# Side-chain replacements in a nanobody against an acetolactate synthase small subunit

The target is the acetolactate synthase small subunit of a Candidatus Saccharibacteria bacterium.

Target sequence: MKREGDHTYTLTLHVWNRPGVLVRCAQVFNRRSHNIESLHVTASGDEDISIMTITAFGKPAKMHQIVMQLQKIIDVKSVAEHQEA

Starting nanobody, numbered sequentially along the chain: QVQLVESGGGSVQAGGSLRLSCAASGQTSRLAVMGWFRQAPGKEREGVAALEIRDGNTYYADSVKGRFTVSLDNAKNTVYLQMNSLKPEDTALYYCAAARVFYSGGLTVERYDYWGQGTQVTVSA

The predicted pose of the binder on its target:
Amino acid sequence: MKREGDHTYTLTLHVWNRPGVLVRCAQVFNRRSHNIESLHVTASGDEDISIMTITAFGKPAKMHQIVMQLQKIIDVKSVAEHQEA
Amino acid sequence: QVQLVESGGGSVQAGGSLRLSCAASGQTSRLAVMGWFRQAPGKEREGVAALEIRDGNTYYADSVKGRFTVSLDNAKNTVYLQMNSLKPEDTALYYCAAARVFYSGGLTVERYDYWGQGTQVTVSA
């Protein structure tokens, strides 16, 4: 549910395609009681790497904290954060 | 640790072109973004261009749009800045930078983790 002052964020993660990576990424949101609006995982051109796309609403400071935690997950190779208008 | 080494700087007359190179070495597999920044004497460092490594998206300061192009050679871990139609106002020390996380905008100095030593670009009238 989008609240006043919230922005829409799209997070694109490149992750190793291994069991448990999805749960660990989702737990970053769950521990903060932060709703995931959508989550999609697709193949990359490398069968060992998947692309995980997460959308969420929130304020910049909280999203920054989420991004910092996501990039610390060992199976997460990279994180890109895009703030929508 | 990531090391960044710039090259390709020099002096040209206004209207000329230069191509800067930045080679990345070390633990480059987790980099999300590489970019170019510049600092003229007496001014603050400002973003010029950036490229998202995984998706190829590019970002440019308004002052260089249409004149500068950032590109990446993944095989060599090298980012380039093609600078065309150079103006005296482009005179600056140009820095390569990289980060493990990309943030919207792409040109915010404080979001970059690794920096090169800089290469001088001088554009004479």

All structures and outcomes here come from computation, and none is measured by experiment.

## S29Y and R54Y

Q: Where does the S29Y, R54Y variant land in predicted binding relative to the reference, the best design so far?

A: Above it, so this variant becomes the reference. In the binder's CDR2, R54 lies against target H14 but holds its positive charge near target K77. Y54 keeps H14, packs against K77 and S78, and hydrogen-bonds to K77. CDR1 position 29 only grazes K77 with either side chain. Relief of charge repulsion is a plausible cause, though neither replacement is tested alone.

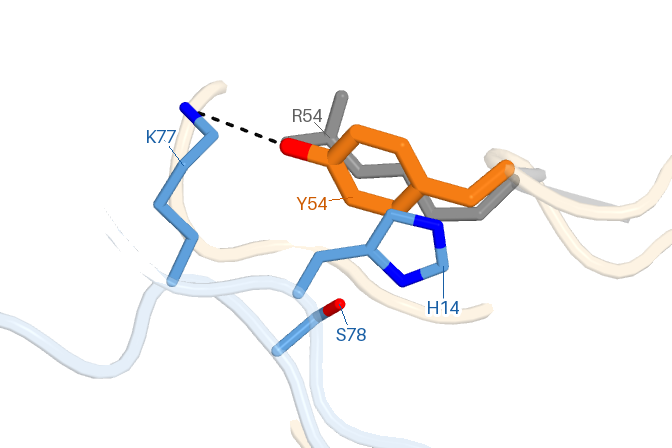
R54Y beside target H14, K77 and S78, with the old side chain gray, the new one orange and target residues blue. Each close-up shows one of several predicted models, with close polar atoms joined by dashes; a bond that most other predictions lack is treated as absent in the text.

## D55Q

Q: Is modelled binding with D55Q tighter, looser or the same?

A: About the same, and D55 stays. This CDR2 aspartate just brushes target T12 and H14, while the longer, neutral glutamine settles against T12. That peripheral contact appears to add little.

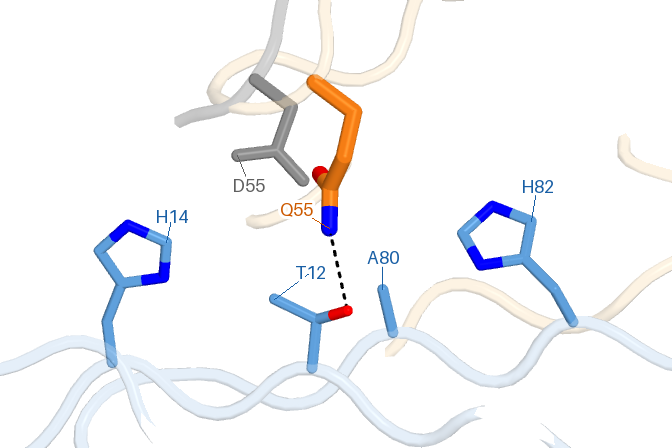
D55Q with target T12, H14, A80 and H82.

## Y54I and V101W

Q: Does pairing Y54I with V101W favour or disfavour predicted binding?

A: It strongly disfavours it. In the reference, CDR3's V101 nestles against target V67 and Q71 on a helix and V79 on a strand. The variant cannot be placed reliably on the target. Tryptophan may be too bulky for that spot, but isoleucine also removes the ring and hydroxyl that Y54 brings to H14, K77 and S78.

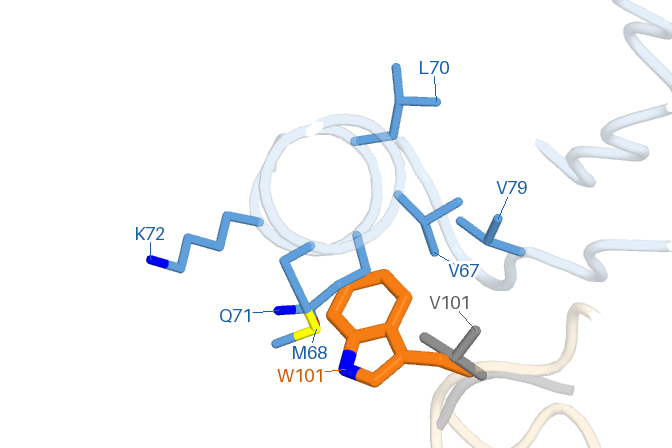
V101W, laid onto the earlier design's pose, among target V67, M68, Q71 and V79.

## Y29I and F102L

Q: Where is the Y29I, F102L variant predicted to land against the reference?

A: Below it. Like F102, binder L102 makes backbone hydrogen bonds with target V79 and E81 and rests on A80 and H82. However, its CDR3 neighbours lose packing, Y103 against E81 and S104 against H82. Although I29 reaches target W16 and binder R30 bonds to the I74 backbone, leucine may support the loop less well than a flat ring.

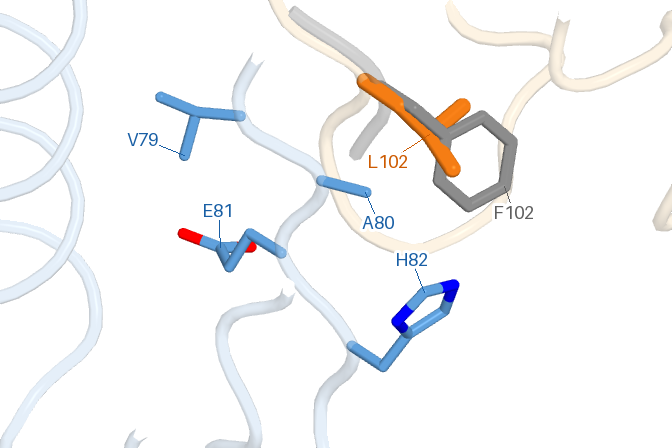
F102L along target V79, A80, E81 and H82.

## R30I and F102H

Q: What is the computed verdict on R30I with F102H: tighter, looser or the same?

A: Much looser, with no dependable model of the complex. CDR1's R30 only skims the target around Q71 to K77, whereas F102 sits at the heart of the interface. That makes the more polar histidine the likelier culprit, although this pair cannot separate the effects.

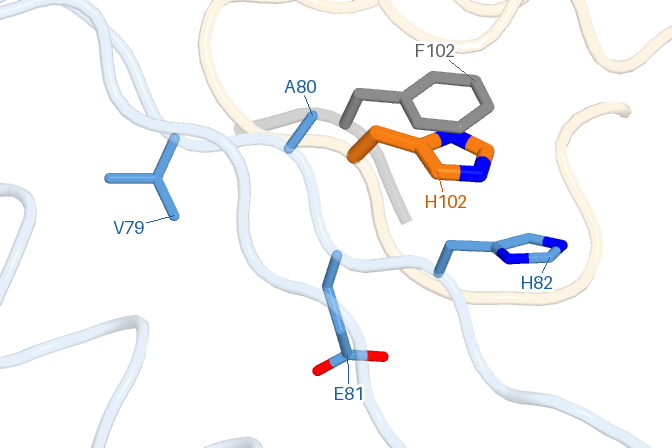
F102H near target V79, A80, E81 and H82.

## Y103F

Q: Does Y103F favour or disfavour modelled binding?

A: It favours it, and F103 joins the reference. Binder Y103 hydrogen-bonds to target H64 and packs against H64, V67 and E81. Phenylalanine gives up the bond, keeps the packing and adds M68. This largely nonpolar helix face seems to value a plain ring more than a hydroxyl, which must shed water to be buried.

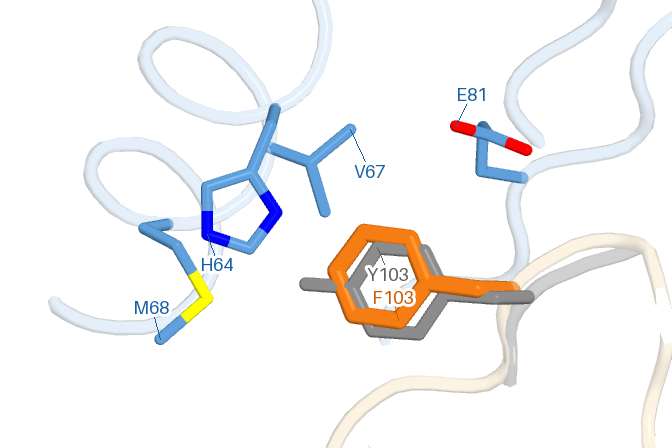
Y103F against target H64, V67, M68 and E81.

## Y54F and S104G

Q: Where does the Y54F, S104G variant land in the predictions?

A: Far below the reference, and its placement is uncertain. Binder S104 ties CDR3 to target E81 and Q83 through hydrogen bonds and leans on H82 and Q83. Glycine has no hydroxyl and makes a backbone more flexible, which could undo this anchor. Y54, here lying on target H14 and S78, also loses its hydroxyl and may contribute.

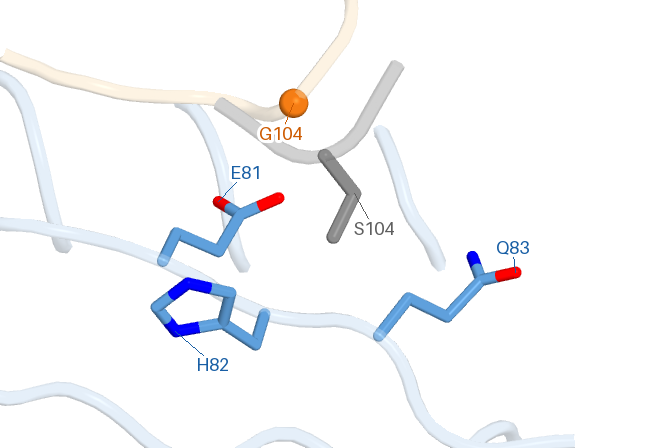
S104G beside target E81, H82 and Q83.

## Y29F and F103V

Q: With Y29F and F103V, is binding expected to be tighter, looser or the same?

A: Looser. Position 29 stays at the fringe of target K77, but V103 drops the ring's contacts with target H64, V67 and M68 and hardly reaches E81. Binder V101 also loses target V79, and S104 loses a hydrogen bond to E81. Valine is probably too short to span helix and strand.

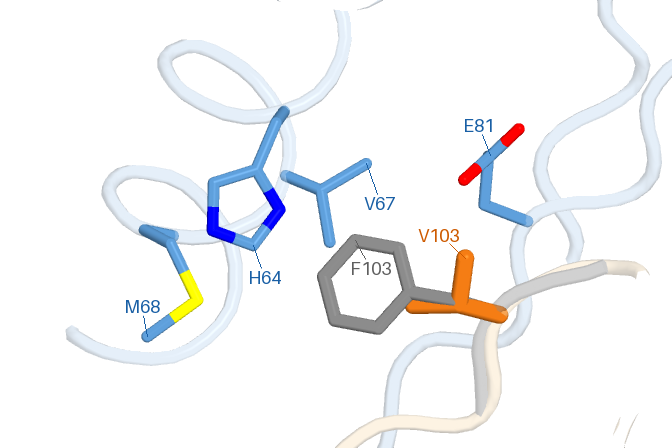
F103V with target H64, V67, M68 and E81.

## F102W and F103I

Q: Do F102W and F103I together favour or disfavour computed binding?

A: They disfavour it heavily. Binder W102 retains the backbone bonds and the packing on target A80 and H82. I103 holds H64, V67 and E81 but misses M68, and binder V101 slips off V79. These modest losses do not fully explain so large a drop.

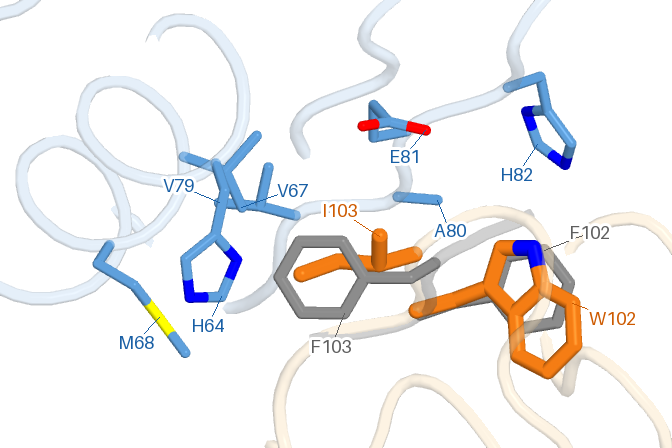
F102W and F103I with target H64, V67, M68 and V79 through H82.

## D55N and R111Y

Q: Where does the D55N, R111Y variant land relative to the reference in predicted binding?

A: Above it, and both replacements carry forward. CDR3's R111 hydrogen-bonds to target H64, whereas Y111 packs against it, as aromatic rings often do with histidine. N55 makes only a glancing contact with H82. Elsewhere, binder R100 gains hydrogen bonds to the backbones of target Q71 and V79, and binder E52 gains packing on H82, while R30 loses a bond to Q71. The benefit may come from this wider settling, and neither replacement can claim it alone.

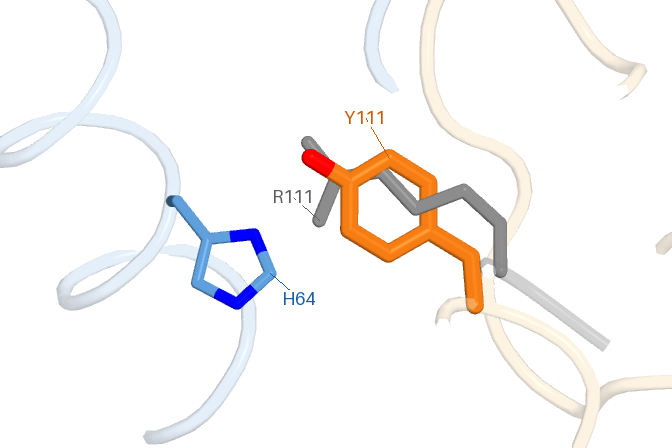
R111Y next to target H64.

## F102Y

Q: What is the predicted verdict on F102Y: tighter, looser or the same?

A: Far looser. The backbone bonds survive, but the ring no longer packs on target H82. Binder E52 loses its hold on H82 too, and V101 loses V79. New hydrogen bonds from binder Y59 to H82 and from R100 to the K77 backbone do not compensate. A single added hydroxyl apparently disturbs the fit around H82.

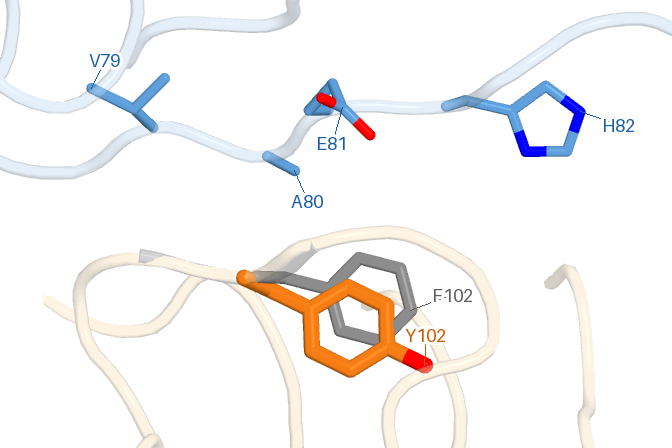
F102Y facing target V79, A80, E81 and H82.

## Y54T and R100K

Q: Do Y54T and R100K favour or disfavour binding in the model?

A: They disfavour it. T54 still rests on target H14, but CDR3's K100 loses R100's hydrogen bonds to Q71 and V79. Binder E52 and Y111 also lose their packing on H82 and H64, respectively. Lysine keeps the charge without arginine's branched set of hydrogen-bond donors, which may matter here, though the smaller T54 could share responsibility.

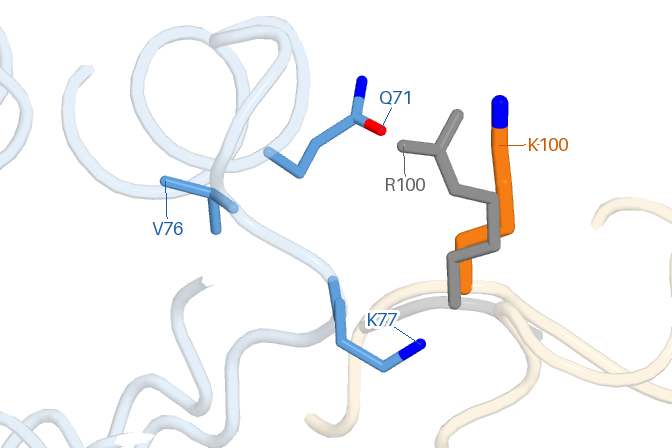
R100K near target Q71, V76 and K77.

## I53T and Y54I

Q: Where is the I53T, Y54I variant expected to land?

A: Far below the reference. Binder position 53 has no lasting contact with the target either way, and I54 meets H14 as Y54 does. The contacts leave the drop unexplained, though two adjacent replacements might alter the shape of CDR2.

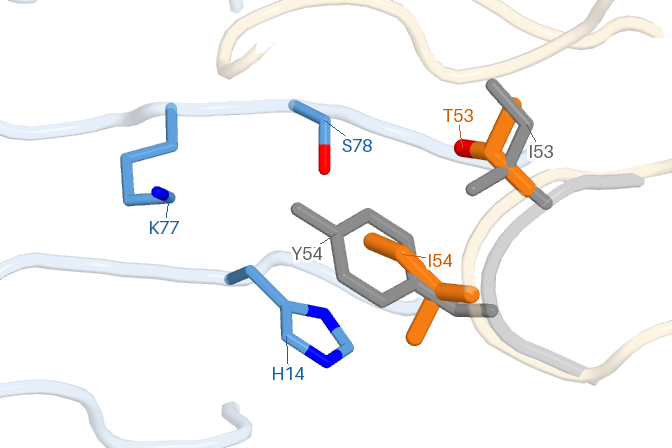
I53T and Y54I with target H14, K77 and S78.

## Y29E and E52M

Q: Is computed binding with Y29E and E52M tighter, looser or the same?

A: Much looser. Binder Y29, which by now lies against target W16, gives way to a glutamate with a backbone hydrogen bond to K77. In CDR2, M52 packs on target H82 but cannot reproduce E52's hydrogen bond to it, and S104 loses a bond to the E81 backbone. Losing either the aromatic contact or the histidine's polar partner could be costly.

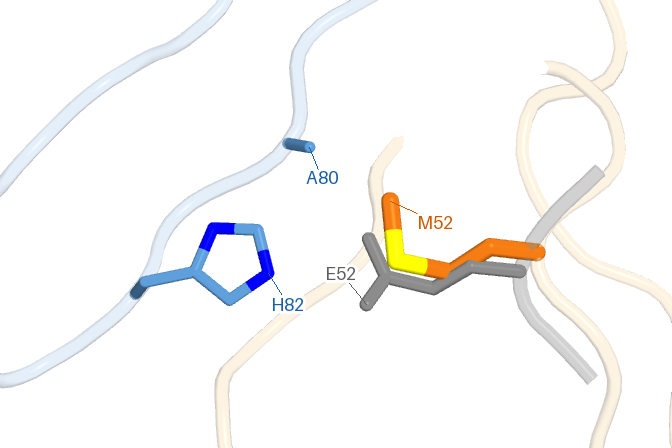
E52M beside target A80 and H82.

## F102H

Q: Does F102H on its own favour or disfavour predicted binding?

A: It strongly disfavours it. Binder H102 keeps the backbone bonds and target A80 but loses H82. Binder R100 releases the Q71 backbone, and V101 comes away from V79. As with tyrosine, a more polar ring seems to sit poorly here and unsettle its neighbours.

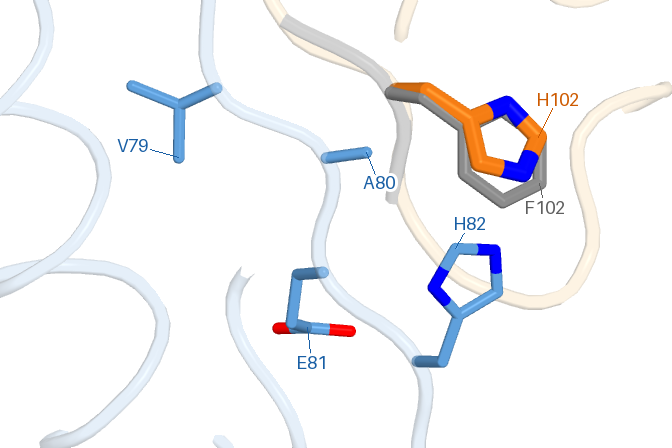
F102H over target V79, A80, E81 and H82.

## R30K and L31I

Q: Where does the R30K, L31I variant land in modelled binding?

A: Below the reference, which stays unchanged. In CDR1, R30 now hydrogen-bonds to the backbone of target V76, while K30 merely brushes K77. I31 loses L31's faint touch on S78. The missing arginine bond is a reasonable, unisolated explanation.

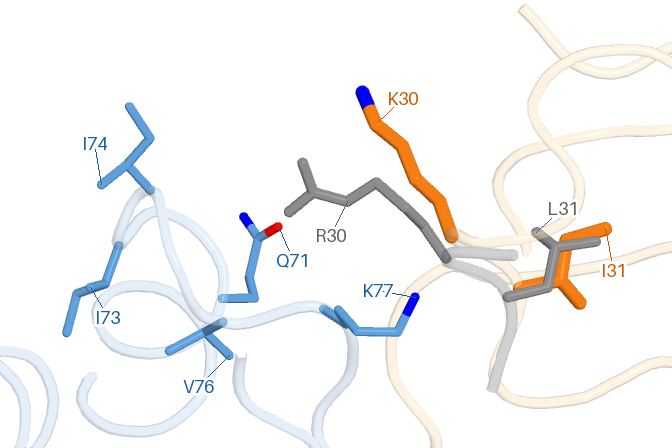
R30K and L31I near target Q71, I73, I74, V76 and K77.

## What this target wants from a binder

The best design carries S29Y, R54Y, D55N, Y103F and R111Y. It is predicted to bind far better than the start, with a confidently modelled interface.

Its sequence: QVQLVESGGGSVQAGGSLRLSCAASGQTYRLAVMGWFRQAPGKEREGVAALEIYNGNTYYADSVKGRFTVSLDNAKNTVYLQMNSLKPEDTALYYCAAARVFFSGGLTVEYYDYWGQGTQVTVSA

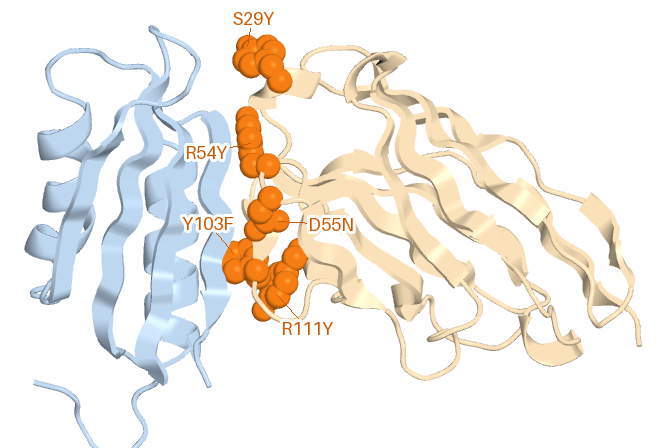
The final complex, with the target pale blue, the binder pale orange and the side chains that differ from the start as orange spheres.

The predictions favour a CDR3 that pairs its backbone with the target strand at V79 and E81 while covering the helix from H64 to Q71. Binder positions 100 to 104 carry this interface: arginine for hydrogen bonds at 100, a compact valine at 101, phenylalanines at 102 and 103, and a hydrogen-bonding serine at 104. The evidence is clearest for the phenylalanines, where single replacements are tested. Every variant altering F102 fares worse, and at 103 phenylalanine beats tyrosine.

Around this core, the models favour designs with binder tyrosines at 29, 54 and 111 against target W16, H14 and H64, along with E52 bonding to H82 and R30 to the V76 backbone. These preferences rest on paired replacements and are less certain, while position 55 seems tolerant.

The predictions argue against polar rings at 102 and, more tentatively, against small side chains at 103, bulk at 101, glycine at 104, lysine in place of R30 or R100, and positive charge at 54 beside target K77.